Interviewer: An arginine sits on a helix of the target, KaiB from a Chitinophagaceae bacterium, with a glutamate right beside it.

The target's sequence is MKKKDSDSSSSPVPPPGSARLVLKLYITGSSLNSMRSISNLREICEEHFPGRYSLQVIDVYQQPEVASKEQIVALPLLIKKSPGAERRLIGDMSDRAKVLHVLST

The starting antibody Fv, numbered sequentially along each chain, is VH: EVQLVESGGGLVQPGGSLRLSCAASGFIFSKYVMHWVRQAPGKGLEWVASIDPDDGSTYYADSVKGRFTISADTSKNTAYLQMNSLRAEDTAVYYCARQEIPTTSGFGFYADYWGQGTLVTVSS VL: DIQMTQSPSSLSASVGDRVTITCRASQDIKFWLAWYQQKPGKAPKLLIYSADKLQSGVPSRFSGSRSGTDFTLTISSLQPEDFATYYCQQNRVTSLRWTFGQGTKVEIK

Structure prediction before any mutation:
Amino acid sequence: MKKKDSDSSSSPVPPPGSARLVLKLYITGSSLNSMRSISNLREICEEHFPGRYSLQVIDVYQQPEVASKEQIVALPLLIKKSPGAERRLIGDMSDRAKVLHVLST
Amino acid sequence: EVQLVESGGGLVQPGGSLRLSCAASGFIFSKYVMHWVRQAPGKGLEWVASIDPDDGSTYYADSVKGRFTISADTSKNTAYLQMNSLRAEDTAVYYCARQEIPTTSGFGFYADYWGQGTLVTVSS
Amino acid sequence: DIQMTQSPSSLSASVGDRVTITCRASQDIKFWLAWYQQKPGKAPKLLIYSADKLQSGVPSRFSGSRSGTDFTLTISSLQPEDFATYYCQQNRVTSLRWTFGQGTKVEIK
């Protein structure tokens, strides 16, 4: 996790080459858990990583082959692809501390 | 294209019942949360109920809880609102609305399509 | 239960004026707020989602902003077709409950 204080007087612009969170969230249509997972994850990312993440939401009903390729056994599923080691979290993303732990490592 | 068509409105006496229908086309119905929103004459919008057609979860405004039942038939792409024990204050145009599904980035949980509305009048 | 307090309830303005409508949430709803326009006899039409995102096909004179639990819809240069009633709506999904503000009627003078 980068912990940079900008002391340079101007509006902060992320440094070139800053690691960007690359996230995929696998859902099942508009189910309540799917909608909660999107909402909770987006809120956390906007609060802690504004402008420093990319999130792809993938509806397994529209792309069913993804389930076998990613070995998905439960949904919703968050996969942090980078930076660092790939991490996974199942559920509706309501445990903010757990989500932040996954995103930060 | 996406279409939502409400029907079943009409004149009913207090204490009576009506069932509204919202026929949907142009999208995969089971993938969207459906809502009923009403508007009394000259008044603002009031959310009434929602249903997730995929798992059947339902939610109601306190003003209608216990009297109204929202349901869906995914084989007919139709949402319903069963209204029992009707009161004069239930008089309104009833809209069905589809909740947007986020597909990539930039998410909102808002009504992206509305029906034309159907009028319910509760009067002696 | 989340209440949305919208102000003013009505206003009159001239073509070309800058118009500002505000909406206050009784609880933190983050950015989960939409603005709708409704003309007489018509269903509402979405203008702004996620507090500040412009819906496709909506003129760029419409904009939204957020400061904490206070939300603002701005029409930068009022046009005759903007005569309508405007509603804010919270849609934070955790309850699948929507709450609308009471509306602001904009009259062109």

What surrounds that arginine?

Designer: Target Arg42 shares its helical stretch with Met35, Ile38 and Glu43, near strands and loops. Residues I call heavy or light are the antibody's; the rest are the target's. All structures and outcomes here come from a model, with nothing measured.

Interviewer: What happens with light Arg92 to Tyr, in CDR-L3?

Designer: It is predicted to diminish binding sharply. Arg92 forms a salt bridge with Glu43, which neutral tyrosine cannot do, and the model finds no reliable placement for the variant. The starting antibody remains the working design.

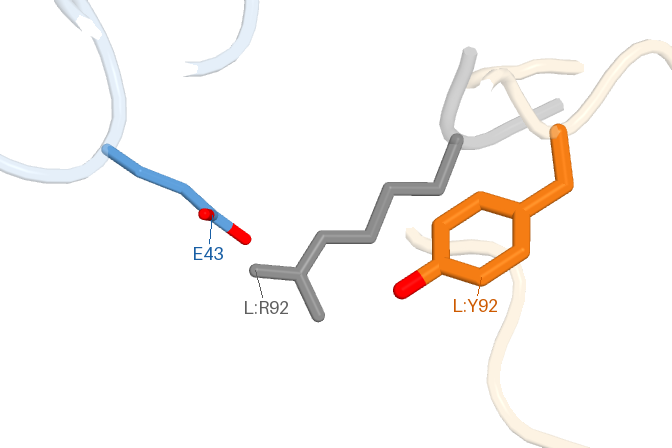
Light Arg92 to Tyr beside target Glu43, with the old side chain gray, the new one orange and target residues blue. In every panel, a dashed line is a polar contact in that particular model; the discussion ignores those that don't recur across predictions.

Interviewer: And heavy Phe109 to Leu with light Thr94 to Asp?

Designer: That variant is inferior by the score, so it is dropped. In CDR-H3, Phe109 covers Met35, Ile38 and Ser39, while leucine reaches only Met35. Either residue at light 94 just grazes Arg36. CDR-L1 also loses contacts, but the substitutions' effects cannot be separated.

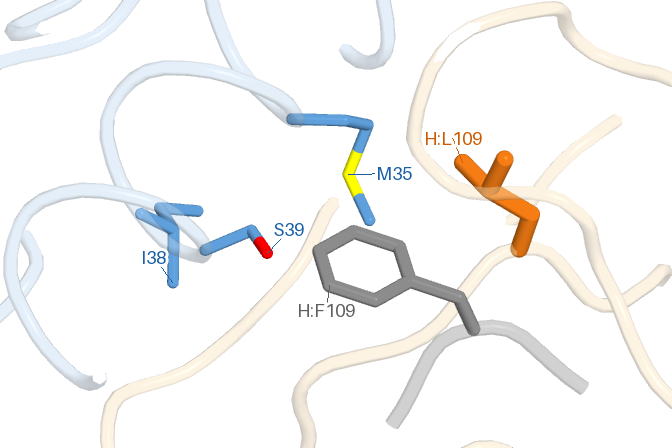
Heavy Phe109 to Leu, with target Met35, Ile38 and Ser39.

Interviewer: How about heavy Asp54 to Tyr and light Arg92 to His?

Designer: The modelled interaction gets weaker, and neither stays. The CDR-H2 tyrosine rests against Tyr61, but histidine, shorter and mostly uncharged, gives up the Glu43 salt bridge. Heavy Lys31 also loses a backbone hydrogen bond with Ser30. Those losses may outweigh the gain.

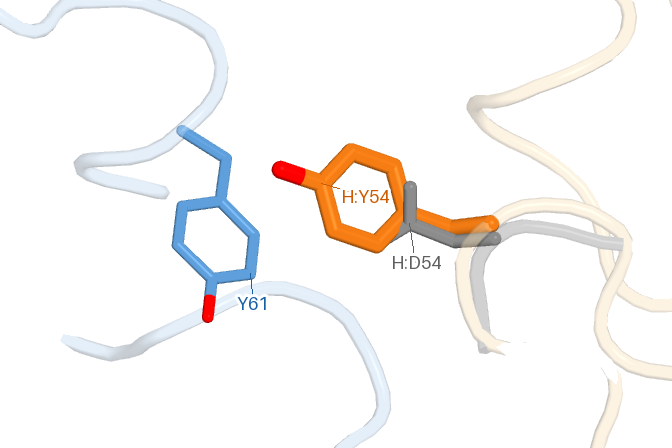
Heavy Asp54 to Tyr near target Tyr61, with the old binder laid onto the new pose.

Interviewer: What does heavy Gly106 to Ser do?

Designer: The score is essentially unchanged, though the antibody shifts. This CDR-H3 glycine only brushes Arg42 and serine makes no lasting contact, so little seems at stake. Glycine stays.

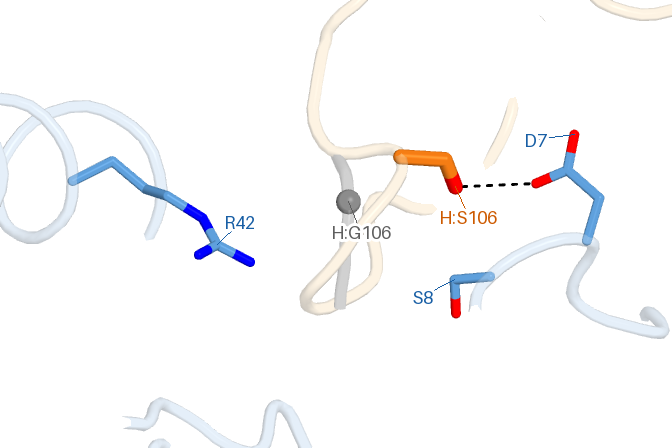
Heavy Gly106 to Ser, with target Asp7, Ser8 and Arg42.

Interviewer: Take heavy Gln99 to Val, heavy Thr103 to Ile and light Phe31 to Trp together.

Designer: They are predicted to boost binding, and become part of the working design. In CDR-H3, Gln99 and Thr103 hardly meet the target. Val99 lies against Ser30 and Met35, with a backbone hydrogen bond to Ser30, and Ile103 meets Gln62. In CDR-L1, tryptophan offers a broader ring to the same Arg42, Glu43 and Glu46. The pose moves too, so no single substitution can take the credit here.

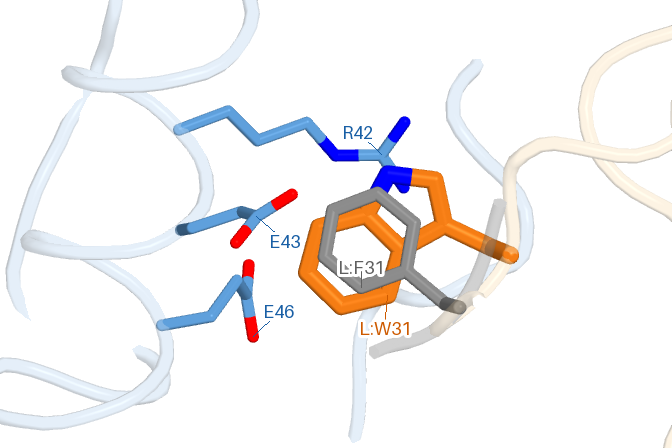
Light Phe31 to Trp, with target Arg42, Glu43 and Glu46.

Interviewer: What about heavy Thr104 to Ser?

Designer: Predicted binding stays about level. Neither residue holds a stable contact from this CDR-H3 position, so removing a methyl group probably matters little. The working design keeps threonine.

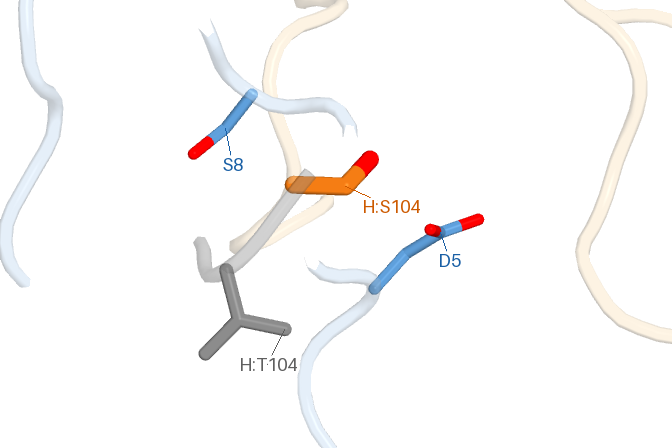
Heavy Thr104 to Ser, with target Asp5 and Ser8.

Interviewer: Suppose heavy Phe27 to Gln, heavy Phe109 to Leu and light Trp32 to Arg are combined.

Designer: By the model, that variant is far less likely to bind, and it is set aside. It has no dependable pose. Phe27, in CDR-H1, only skims Tyr61, but Phe109 covers the helix, and Trp32 lies against Ser39 and Arg42 while hydrogen bonding to Glu43. Removing both helix-facing rings and putting a positive charge near Arg42 could explain it.

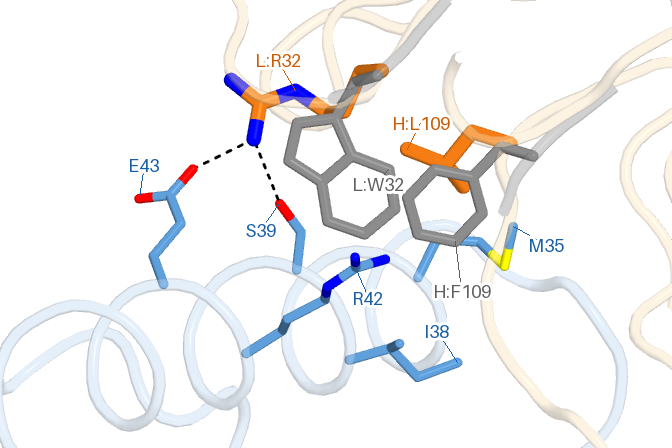
Light Trp32 to Arg and heavy Phe109 to Leu, with target Met35, Ile38, Ser39, Arg42 and Glu43.

Interviewer: And heavy Ile101 to Ser?

Designer: It is computed to be strongly unfavorable. This CDR-H3 isoleucine nestles among Ile27, Ser30, Met35 and Ile38, whereas serine scarcely reaches Ser30, and the antibody repositions. A small polar side chain probably leaves that largely greasy patch unfilled. Isoleucine stays.

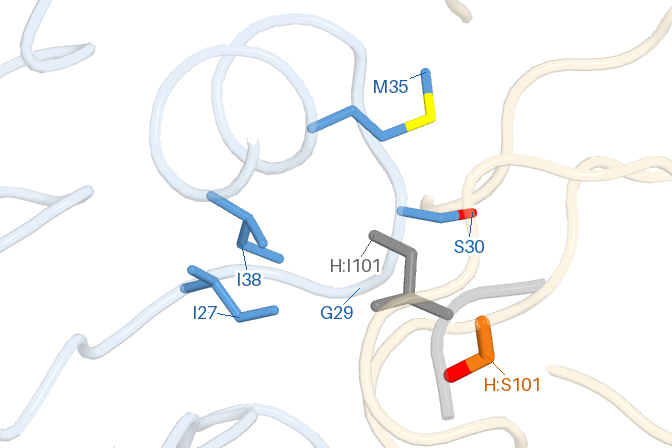
Heavy Ile101 to Ser, with target Ile27, Ser30, Met35 and Ile38.

Interviewer: In CDR-L2, how does light Ser50 to Glu fare?

Designer: The modelled interaction weakens, so serine is retained. Its hydrogen bond with Arg42 becomes a salt bridge, and the contacts don't explain the decline. Perhaps nearby Glu43 and Glu46 repel the added charge.

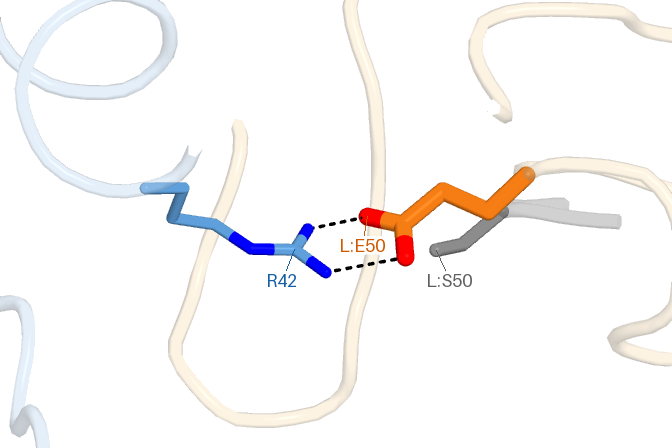
Light Ser50 to Glu beside target Arg42.

Interviewer: What about heavy Phe109 to Leu alone?

Designer: It is far inferior by the score and is discarded. Leucine again keeps Met35 but loses Ile38 and Ser39. Light Trp32 and Ser50 also let go of Arg42, and light Leu96 of Leu32. The broad ring seems to help seat both chains on the helix.

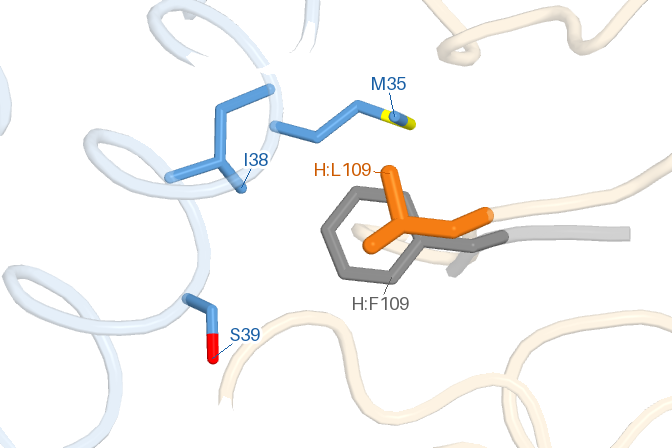
Heavy Phe109 to Leu, with target Met35, Ile38 and Ser39.

Interviewer: And reversing an earlier substitution, light Trp31 to Phe?

Designer: The reversal is predicted to diminish binding, so tryptophan stays. Phenylalanine keeps Glu46 but loses Arg42 and Glu43. As the pose shifts, heavy Ile101 leaves Ile38, and heavy Phe107 leaves Leu55 and Val57. This isolates a contribution from tryptophan, whose larger face probably suits those long charged side chains.

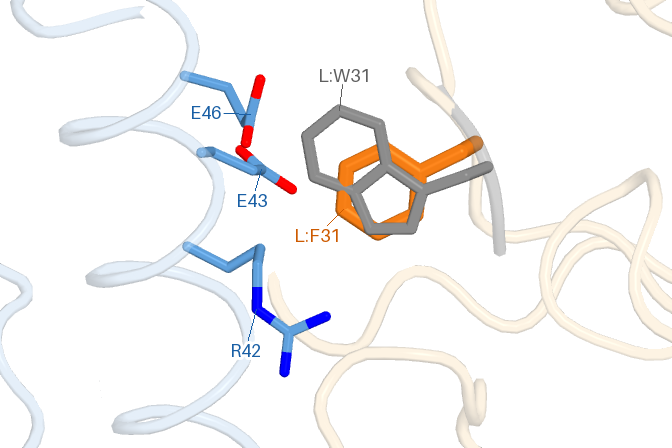
Light Trp31 to Phe, with target Arg42, Glu43 and Glu46.

Interviewer: What comes of heavy Phe107 to Val?

Designer: The modelled interaction gets stronger, and valine joins the working design. Both residues make a backbone hydrogen bond to Arg42 from CDR-H3. Phenylalanine lies on the strand residues Leu55 and Val57, while valine settles against Arg42 itself. A compact side chain may fit more easily between helix and strand, though the contacts alone don't establish that.

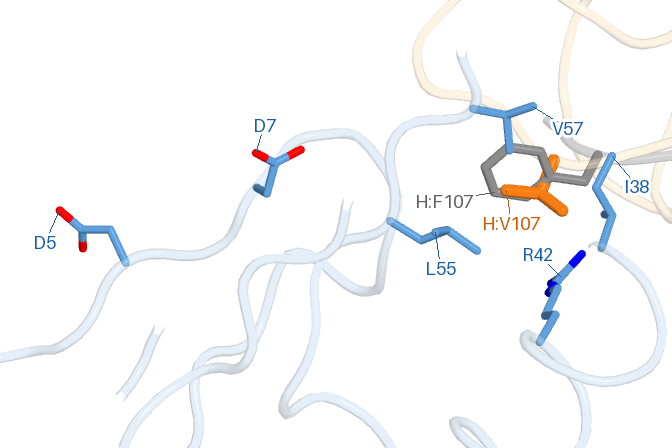
Heavy Phe107 to Val, with target Ile38, Arg42, Leu55 and Val57.

Interviewer: How about heavy Glu100 to Thr with heavy Ile101 to Val?

Designer: The pair is superior by the score, and both carry forward. Glu100 has no persistent partner, whereas threonine hydrogen bonds to Gln62. Val101 keeps Ile27, gives up Ser30, Ser34, Met35 and Ile38, and gains Asp59 and a backbone hydrogen bond to Gln62. Heavy Val107 gains Val57, while heavy Val99 loses Met35 and heavy Phe109 loses Ser39. Unlike serine, valine stays hydrophobic, and removing a negative charge near Asp59 may help, but neither substitution is isolated.

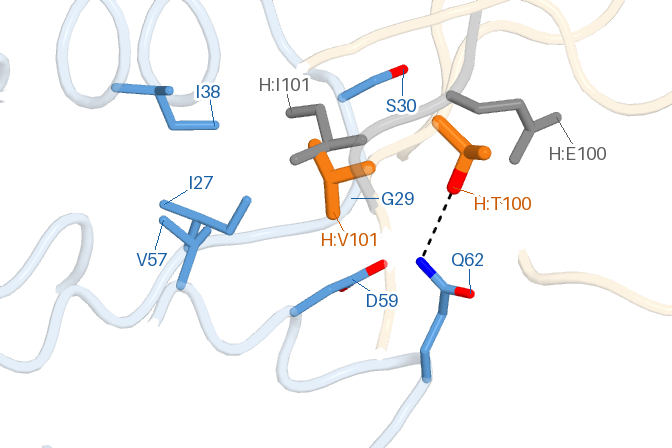
Heavy Ile101 to Val and Glu100 to Thr, with target Ile27, Ile38, Asp59 and Gln62.

Interviewer: And heavy Tyr59 to Phe with light Ser50 to Tyr?

Designer: Together they are computed to be highly unfavorable, and neither is kept. Either ring at heavy 59, in CDR-H2, contacts Leu32. Light Ser50 now only skirts Arg42, and tyrosine adds just a glancing touch on Glu46. Despite gains elsewhere, heavy Thr100 loses its Gln62 bond and heavy Val107 loses Leu55 and Val57. Added bulk may disturb CDR-H3, but the cause is uncertain.

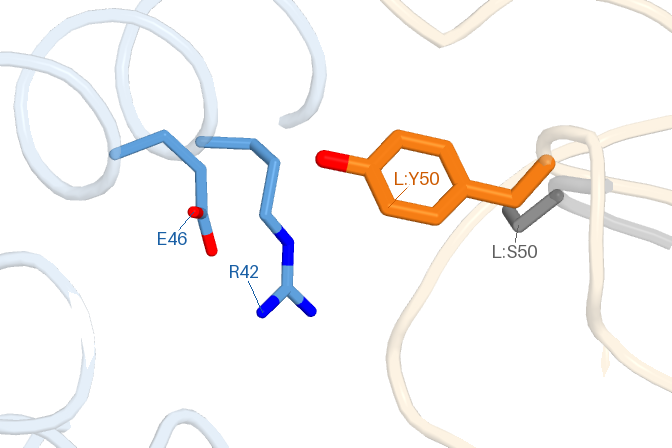
Light Ser50 to Tyr, with target Arg42 and Glu46.

Interviewer: What of heavy Lys31 to Tyr, light Ala51 to Phe and light Arg92 to Asn?

Designer: The model makes this variant much less likely to bind, so the working design stands. In CDR-H1, tyrosine keeps Tyr61 and the backbone bond with Ser30, but loses the one with Ser31. Neither residue at light 51 engages the target. Asparagine forfeits the Glu43 salt bridge, and light Trp32 loses Arg42 and Glu43. That fits the other position 92 variants, though the blame may be shared.

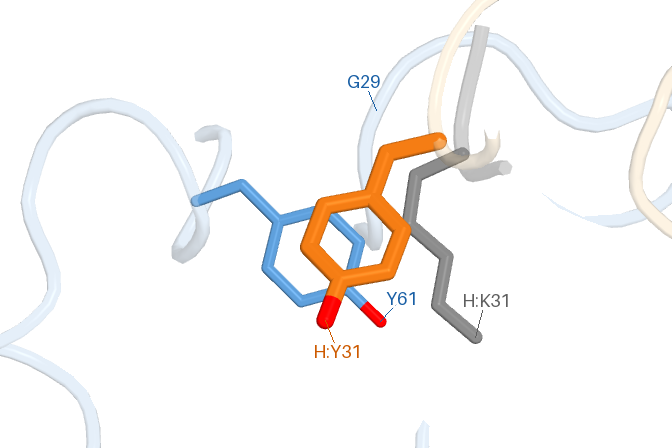
Heavy Lys31 to Tyr, with target Gly29 and Tyr61.

Interviewer: Which design comes out best overall?

Designer: The one with heavy Val99, Thr100, Val101, Ile103 and Val107, plus light Trp31. It is far superior to the start by the score, with a confidently modelled interface.

Its sequence is VH: EVQLVESGGGLVQPGGSLRLSCAASGFIFSKYVMHWVRQAPGKGLEWVASIDPDDGSTYYADSVKGRFTISADTSKNTAYLQMNSLRAEDTAVYYCARVTVPITSGVGFYADYWGQGTLVTVSS VL: DIQMTQSPSSLSASVGDRVTITCRASQDIKWWLAWYQQKPGKAPKLLIYSADKLQSGVPSRFSGSRSGTDFTLTISSLQPEDFATYYCQQNRVTSLRWTFGQGTKVEIK

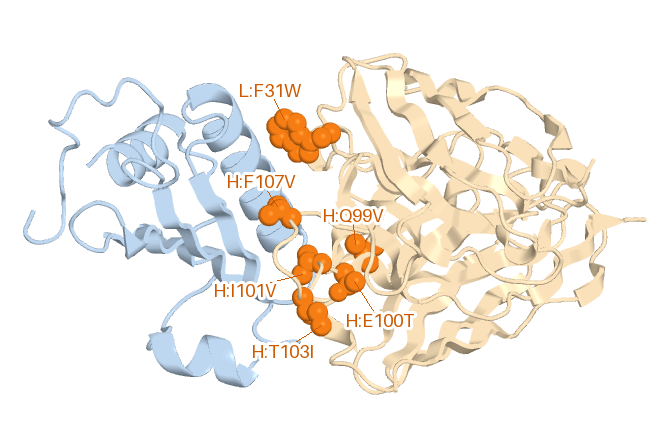
The whole final complex, with the target pale blue, the binder pale orange and side chains that differ from the start as orange spheres.

Interviewer: So what does this target want from a binder?

Designer: Along the helix, the predictions favor broad aromatics: heavy Phe109 over Met35 and Ile38, and light Trp31 and Trp32 around Arg42 and Glu43. They also favor light Arg92's long, positive side chain opposite Glu43.

Toward the strands and loops, they favor compact hydrophobic residues, with heavy Val101 at Ile27 and heavy Val107 at Arg42, Leu55 and Val57. Hydrogen bonds from the heavy chain to Ser30 and Gln62 accompany that fit.

They disfavor shrinking light Trp31 or heavy Phe109, losing the charge at light 92, and putting serine at heavy 101. At light 50, they favor small, neutral serine over glutamate, even when glutamate makes a salt bridge, and possibly over bulky tyrosine too.